The starting design is a 94-residue minibinder that lays its β-sheet against strands and loops of a Cupin 2 conserved barrel domain-containing protein from Laccaria. All structures here are modelled, and every binding outcome is a prediction drawn from them rather than a measurement.

Target sequence: MPVSVSKKASANVSDLQHLNNGAHHRDIFGNEDGGSHLTIGIVTISKHDSGGTTAKTPHTVYVIVTEGEVSVEDGAKPGDISVLEPGDVIRIDKDTTFTISSPTSGKAFYISPHEFGSDQQKNLL

Starting binder sequence: LEEVEEVFKALEKILGIEPFVDFNINPVFNIYRARAIENDISEELRERIEESLRRLEAEIERDENGLTARLEFGDFTIHIGLRPEKGVQIIVEN

Structure prediction before any mutation:
């Protein structure tokens, strides 16, 4: 019923929670429907000289780059890195191992069926 | 952790490469990413690595960006990328 707004969500970097290896995030909105979840959040990615954040997603995640550069690597093809810019979209399928990094720094929104505020999100994007 | 170290040591020996460096570890998902220290792998070394992978019955795929291999080693799935100017890139997962 109600409309909720988070103005300039990608510019608001306060209260970010550390994920790992230079990635920080915050859930913005989610639902508490007992049967299903859908959560949107913001992630910031620091410059990585090597590595980045390597994780495995238990569900399909969409990522929308909003600022800077975001690099993505499918874990099945190590070293095959794509560098993405604002406006680019990433889909990471369920059970995919991936690495997210940045040659400079970057920001993105993520959309994921995880529970809002869940601790299981420590190593998600 | 000791089990994964043995996997990496075995791979270093089998592939004939320098010890892996730049480990990125995700203990929640038991995923390990690393690379060989040498980025500029000679054609001779690349051929030996590919031959070793074939003897291990790895699934090998080639494209414009190099060679990708996948193999099972104990309980681990191993993904190996051999790419120009990036050397050997690897992900080990359980």
């Amino acid at each position: 019923m109600p409309v909720s707004v988070s103005k300039k969500a990608s510019a608001n970097v306060s209260d970010l929670q550390h994920l790992n290896n230079g990635a920080h995030h915050r859930d913005i909105f989610g639902n508490e429907d007992g049967g299903s979840h859908l959560t949107i959040g913001i992630v910031t990615i620091s410059k990585h000289d090597s590595g980045g954040t390597t994780a495995k997603t238990p569900h399909t995640v969409y990522v929308i780059v909003t600022e800077g550069e975001v690099s993505v690597e499918d874990g099945a093809k190590p070293g095959d890195i794509s560098v993405l810019e604002p406006g680019d979209v990433i889909r990471i399928d369920k059970d995919t191992t991936f690495t997210i990094s940045s040659p400079t720094s970057g920001k993105a929104f993520y959309i994921s069926p995880h529970e809002f505020g869940s601790d299981q999100q420590k190593n998600l994007l | 952790l000791e089990e994964v170290e043995e996997v990496f040591k075995a791979l270093e020996k089998i592939l004939g490469i320098e010890p892996f460096v730049d480990f990125n570890i995700n203990p929640v998902f038991n995923i390990y990413r690393a690379r060989a220290i040498e980025n500029d792998i000679s054609e001779e070394l690349r051929e030996r690595i590919e031959e070793s992978l074939r003897r291990l019955e790895a699934e090998i795929e080639r494209d414009e960006n190099g060679l990708t291999a996948r193999l099972e080693f104990g309980d681990f799935t191993i993904h190996i990328g051999l790419r120009p100017e990036k050397g050997v890139q690897i992900i080990v997962e359980n």

Binder Asn24 and Asn26 hydrogen-bond to the target backbone at Gly52 and Thr54, while binder Arg33 and Glu93 form salt bridges with target Glu73 and Lys56. The binder's later strands cover the target's Gly75–Asp80 loop. Each variant is made from the incumbent, the best design so far. Mutated residues always belong to the binder, and their contact partners to the target.

Variant p.Asn24Lys/p.Phe29Gly/p.Gly81Thr replaces the first-strand asparagine bonded to Gly52, a loop phenylalanine resting on Ala55, Lys56 and Asn123, and a fifth-strand glycine grazing Pro78. The predicted outcome is a large loss of binding. No reliable pose emerges, though stripping the side chain from position 29 plausibly costs packing.

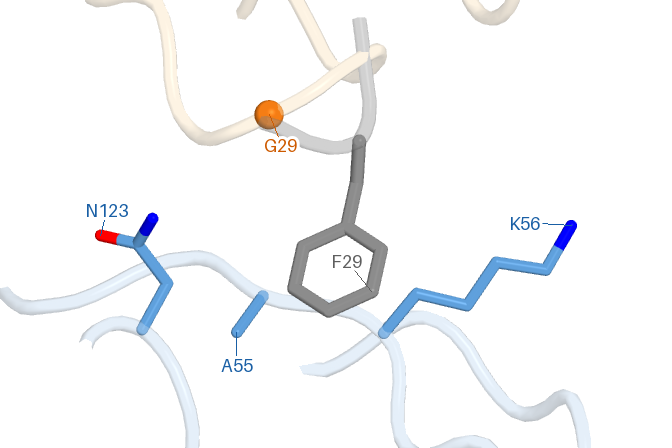
Mutation p.Phe29Gly is overlaid on the incumbent's pose, with the old side chain gray, the new residue orange, and target Ala55, Lys56 and Asn123 blue. The close-ups each come from a single predicted structure, whose polar contacts are dashed; a bond that most other predictions lack is treated as absent in the text.

Variant p.Phe29Leu/p.Gly81Val/p.Arg83His/p.Ile91His revisits two of those sites and also alters Arg83, bonded to the Pro78 backbone, and Ile91, which lies against Gly75 and Thr97. After these mutations, predicted affinity is much lower. The binder cannot be placed confidently, so contacts offer no explanation.

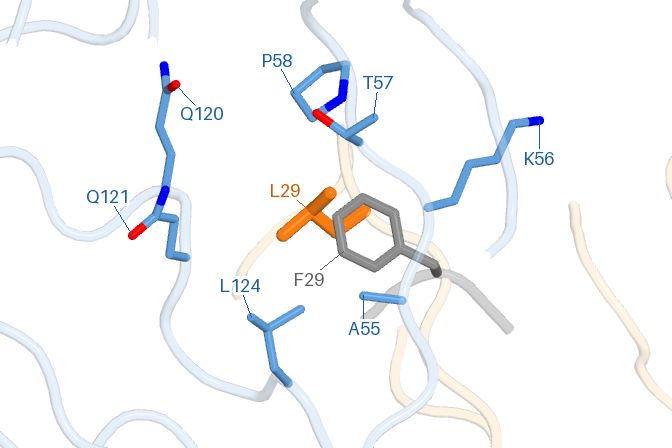
Mutation p.Phe29Leu appears with target Ala55, Lys56 and Leu124.

Variant p.Phe29Tyr/p.Arg33Pro/p.Glu93Lys changes the ring beside Ala55 and the residues salt-bridged to Glu73 and Lys56. It amounts to a major downgrade in predicted binding, with no dependable pose. Proline may distort the second strand, and Lys93 may repel target Lys56.

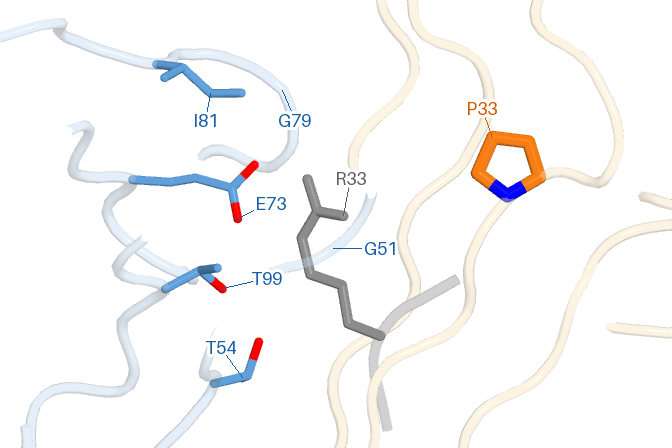
Mutation p.Arg33Pro is overlaid on the incumbent's pose near target Glu73 and Thr99.

Variant p.Arg33Leu/p.Asp63Glu/p.His79Glu/p.Arg83Leu alters the arginines engaging Glu73 and Pro78, an aspartate close to Asp80, and a histidine against Ala76 and Pro78. It is predicted to underperform the incumbent badly, and its placement is uncertain. Losing positive charge while adding negative charge probably suits this acidic patch poorly.

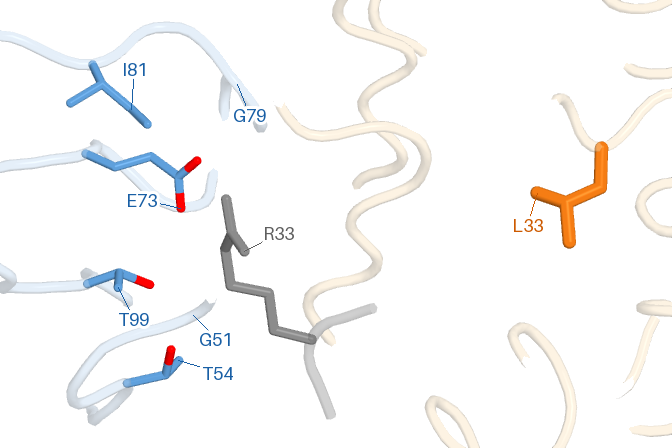
Mutation p.Arg33Leu is overlaid on the incumbent's pose beside target Glu73 and Thr99.

Variant p.Asp22Asn/p.Arg33Leu/p.Arg83Glu replaces the same arginines and a loop aspartate that brushes Ser50. The change seems to hurt predicted binding severely. No pose is trustworthy, but leucine cannot pair with target Glu73, and Glu83 might repel target Asp80.

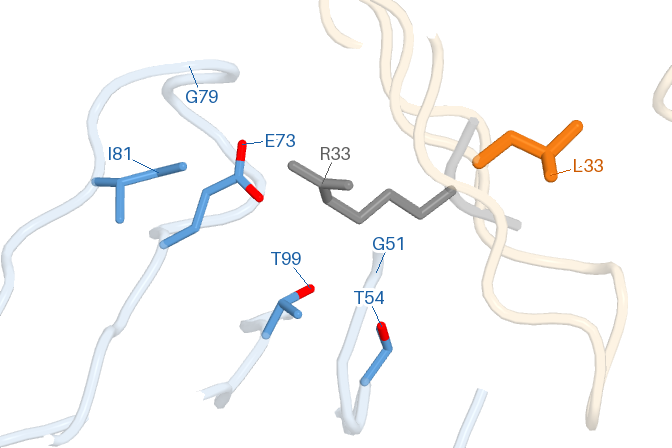
Mutation p.Arg33Leu appears among target Thr54, Glu73 and Thr99.

Variant p.Asn26Leu/p.Ile31Met/p.His79Phe/p.Gly81Ile changes the asparagine bonded to Thr54, a second-strand isoleucine against Ala55, Lys56 and Thr97, and the histidine and glycine facing Pro78. The computed outcome is a large loss of binding, without a settled pose. One possible cause is that leucine's side chain cannot hydrogen-bond to the target backbone.

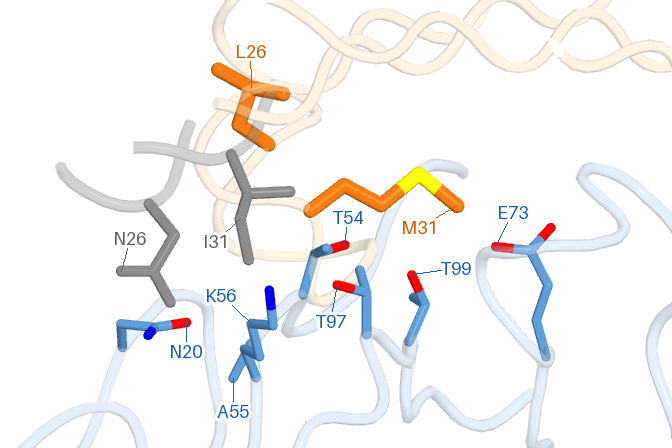
Mutations p.Asn26Leu/p.Ile31Met are overlaid on the incumbent's pose near target Thr54, Ala55 and Lys56.

Variant p.Asn65His/p.His79Thr/p.Glu93Gln alters a loop residue skimming Asp80, the histidine on Ala76 and Pro78, and the sixth-strand glutamate engaging Lys56 and Thr97. Afterwards, predicted affinity is higher, and this variant becomes the incumbent. Thr79 preserves the packing, Gln93 keeps the Thr97 hydrogen bond without the salt bridge, and His65 makes no lasting contact. Binder Asn24 also gains a hydrogen bond to Thr54. Threonine's preference for strands may steady the sheet, although no mutation can be credited alone.

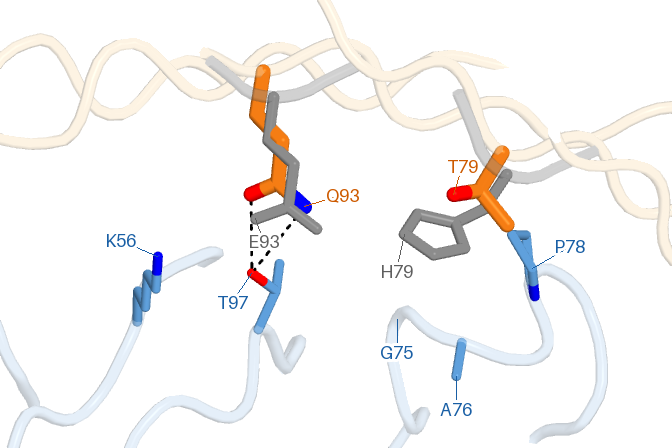
Mutations p.His79Thr/p.Glu93Gln appear with target Lys56, Ala76, Pro78 and Thr97.

Variant p.Asn26Asp/p.Val28Ala/p.Gly81Arg changes the Thr54 backbone partner, a loop valine against Asn123, and the glycine near Pro78. It represents a steep downgrade in modelled binding and yields no reliable pose. Aspartate lacks asparagine's side-chain hydrogen-bond donor, which may matter, and arginine could crowd the target loop.

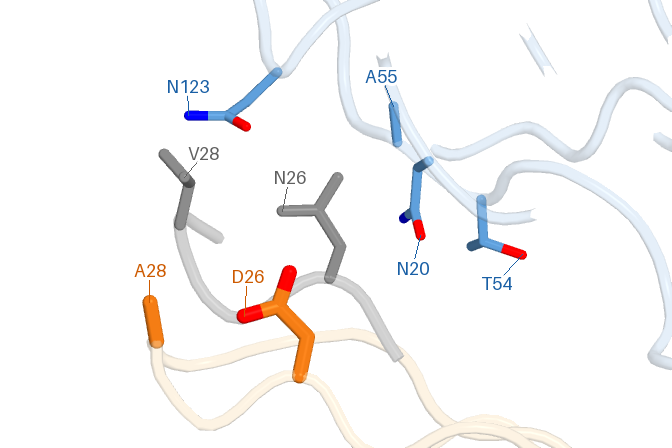
Mutations p.Asn26Asp/p.Val28Ala are overlaid on the incumbent's pose beside target Thr54 and Asn123.

Variant p.Asn26His/p.Arg83Lys/p.Lys86Gln replaces that same asparagine, an arginine now resting on Gly79, and a lysine just reaching Gly79. It is predicted to fall far short of the incumbent. Its placement is unresolved, but histidine may fail to reproduce the bond to Thr54.

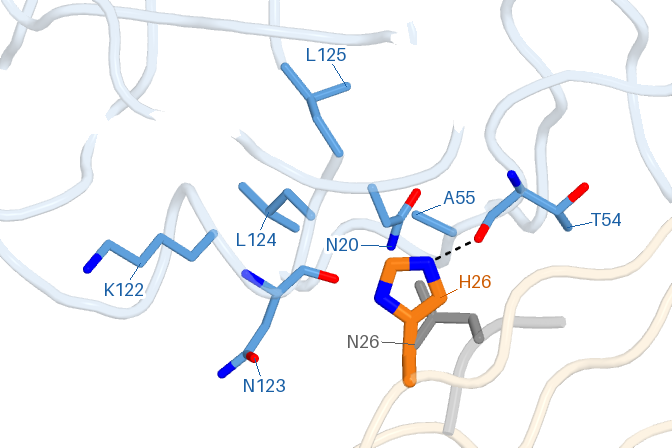
Mutation p.Asn26His appears with target Asn20, Thr54 and Ala55.

Variant p.Asn26Gln/p.Ile31His/p.Thr68Glu alters the Thr54 partner, the isoleucine on Ala55, Lys56 and Thr97, and a fourth-strand threonine lightly touching Ala76–Pro78. The change seems to hurt greatly in the prediction, leaving no convincing pose. Glutamine may be too long for the backbone bond, and histidine too polar for isoleucine's place.

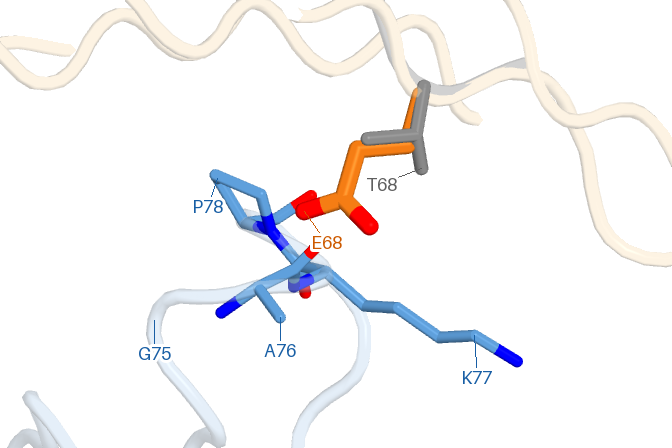
Mutation p.Thr68Glu is overlaid on the incumbent's pose near target Ala76, Lys77 and Pro78.

Variant p.Asn24Ser/p.Phe29Met/p.Ile41Pro/p.Leu82Val replaces the asparagine now bonded to Asn21, Gly52 and Thr54, the phenylalanine on Lys56, and two residues without stable target contacts. The predicted outcome is a gain in binding, and all four mutations carry forward. Ser24 sits against Gly51 and hydrogen-bonds to the Gly52 and Thr54 backbones and the Thr54 side chain. Met29 reaches both Ala55 and Lys56, and binder Gln89 gains a bond to the Gly79 backbone, although binder Ile25 loses its backbone bond to Asn20. The smaller serine may allow a closer fit, but its effect is not isolated.

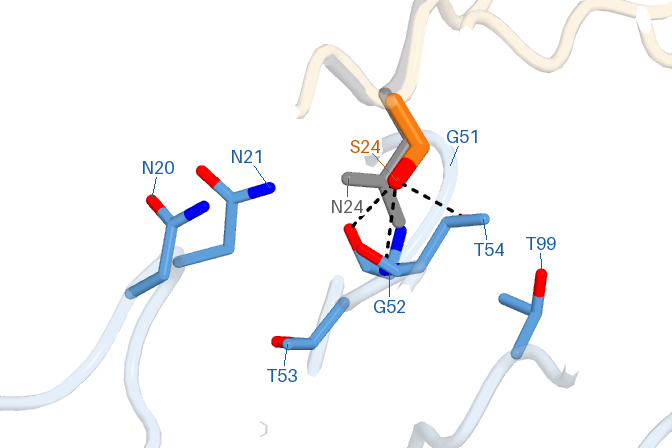
Mutation p.Asn24Ser appears with target Gly51, Gly52 and Thr54.

Variant p.Phe20Leu/p.Met29Gln/p.Gln89Thr changes a loop residue with no regular partner, the methionine on Ala55 and Lys56, and a sixth-strand glutamine engaging Pro78 and Gly79. After these mutations, computed affinity is higher, making this the incumbent. Gln29 retains the packing and adds a hydrogen bond to the Lys56 backbone, whereas Thr89 touches only Pro78. That new bond may outweigh the contacts lost here and at binder positions 31, 79 and 91, though either accompanying mutation could contribute.

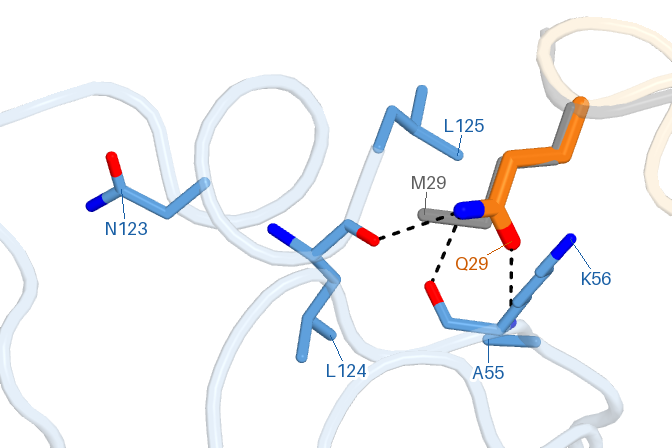
Mutation p.Met29Gln appears beside target Ala55 and Lys56.

Variant p.Ser24Asn/p.Ile31Leu/p.Asp63Gln/p.Gln93Tyr alters the serine bonded to Gly52 and Thr54, the isoleucine on Ala55, Lys56 and Thr97, an aspartate now paired with Lys77, and the glutamine bonded to Thr97. It is a downgrade in predicted binding. Asn24 bonds to Gly51 and Thr54 but gives up serine's backbone partners, Gln63 scarcely reaches Lys77, and Tyr93 has no persistent contact. Because Leu31 still packs, the lost polar interactions are the likelier cause.

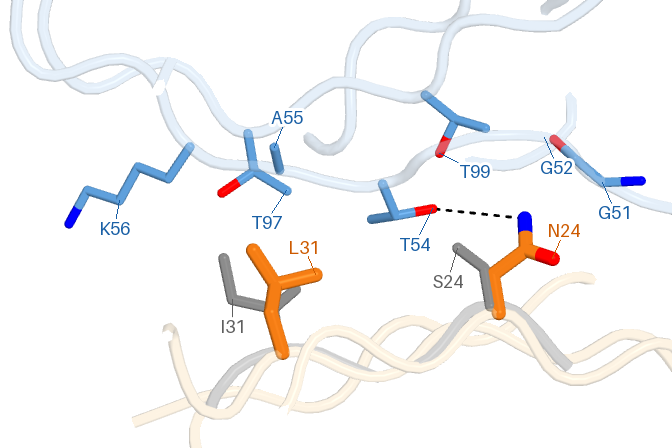
Mutations p.Ser24Asn/p.Ile31Leu appear with target Gly51, Thr54, Lys56 and Thr97.

Variant p.Asp63Glu/p.Thr79Glu/p.Arg83Gln changes the Lys77 partner, the threonine on Pro78, and the arginine that spans Lys77–Gly79 and bonds to the Pro78 backbone. It is expected to underperform the incumbent by a wide margin. No secure pose is found, but a more negative surface may again be unwelcome near target Asp80.

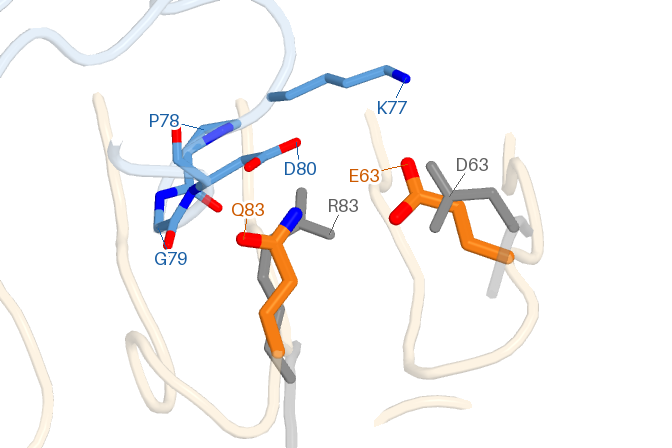
Mutations p.Asp63Glu/p.Arg83Gln are overlaid on the incumbent's pose along target Lys77–Asp80.

Variant p.Arg33Lys/p.Thr68Asp/p.Arg83Lys replaces the arginine on Glu73 and Thr99, the threonine grazing Ala76–Pro78, and the arginine bonded to Pro78. The change seems to do essentially nothing to predicted binding, and the incumbent stays. Lys33 keeps the Glu73 salt bridge, Lys83 forms one with Asp80, and Asp68 meets Lys77 while lying near the like-charged Asp80. Retaining positive charge at positions 33 and 83 probably explains the tolerance.

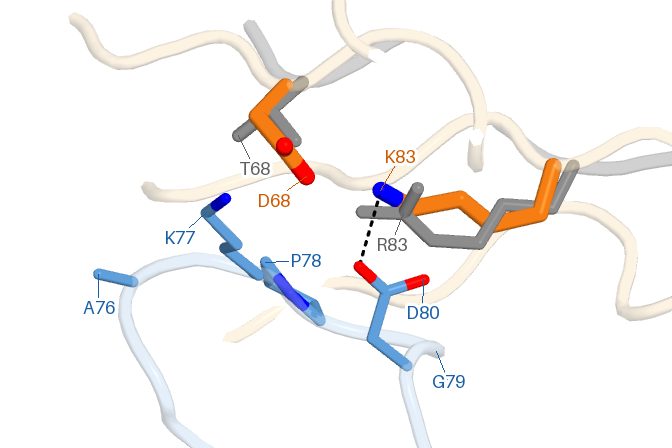
Mutations p.Thr68Asp/p.Arg83Lys appear with target Lys77, Gly79 and Asp80.

Variant p.Phe23Leu/p.Arg83Ser/p.Thr89Arg alters a loop residue brushing Ser50 and Gly51, the arginine across Lys77–Gly79, and a threonine on Pro78. The predicted outcome is a loss of binding. Arg89 still meets Pro78, but Leu23 and Ser83 hold no steady contacts. Serine is probably too short to reach the target loop, and new contacts from binder Arg33, Lys86 and Ile91 apparently do not compensate.

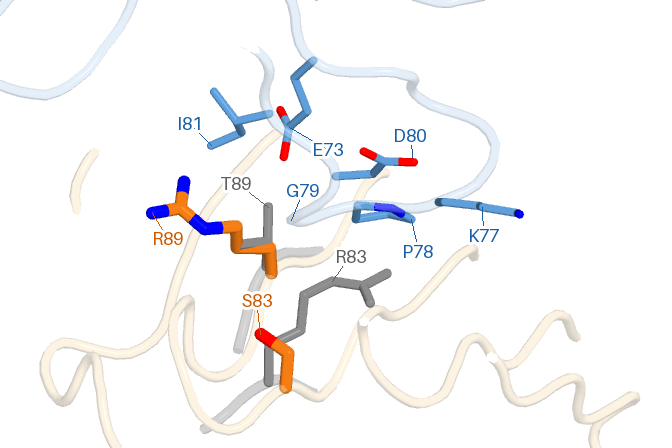
Mutations p.Arg83Ser/p.Thr89Arg appear with target Pro78, Gly79 and Asp80.

The best design overall is the incumbent established by p.Phe20Leu/p.Met29Gln/p.Gln89Thr. Relative to the start it carries p.Phe20Leu/p.Asn24Ser/p.Phe29Gln/p.Ile41Pro/p.Asn65His/p.His79Thr/p.Leu82Val/p.Gln89Thr/p.Glu93Gln, and it is predicted to bind far better, through a confidently modelled interface.

Final binder sequence: LEEVEEVFKALEKILGIEPLVDFSINPVQNIYRARAIENDPSEELRERIEESLRRLEAEIERDEHGLTARLEFGDFTITIGVRPEKGVTIIVQN

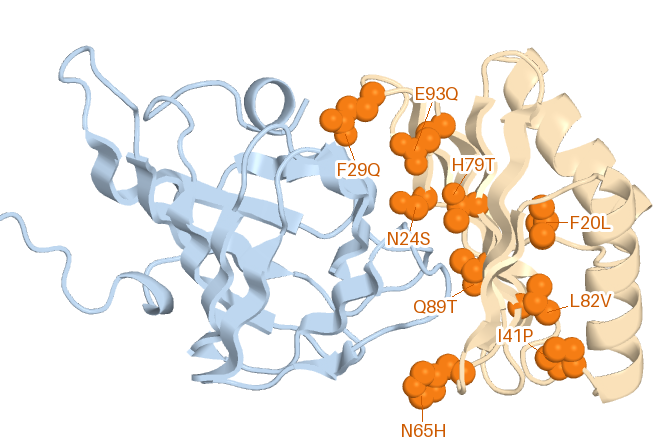
The final complex shows the target in pale blue and the binder in pale orange, with side chains that differ from the start as orange spheres.

Along target Gly51–Lys56, the predictions favor neutral polar side chains that hydrogen-bond to the backbone: binder Ser24, Asn26 and Gln29, supported by hydrophobic Ile31 and by Gln93 bonding to target Thr97. Against the target's Gly75–Asp80 loop, they favor compact, β-branched residues at binder positions 79, 89 and 91 around target Pro78, with binder Asp63 pairing with Lys77 and binder Arg70 bonding to the Ala76 backbone. Binder positions 33 and 83 appear to need a long, positive side chain, arginine or lysine, to reach target Glu73 and that loop.

Because mutations always come in groups, these preferences remain inferences. With that caution, the predictions argue against replacing binder Asn26, enlarging binder Gly81, putting glutamate at binder position 79, or removing the positive charge from binder position 33 or 83.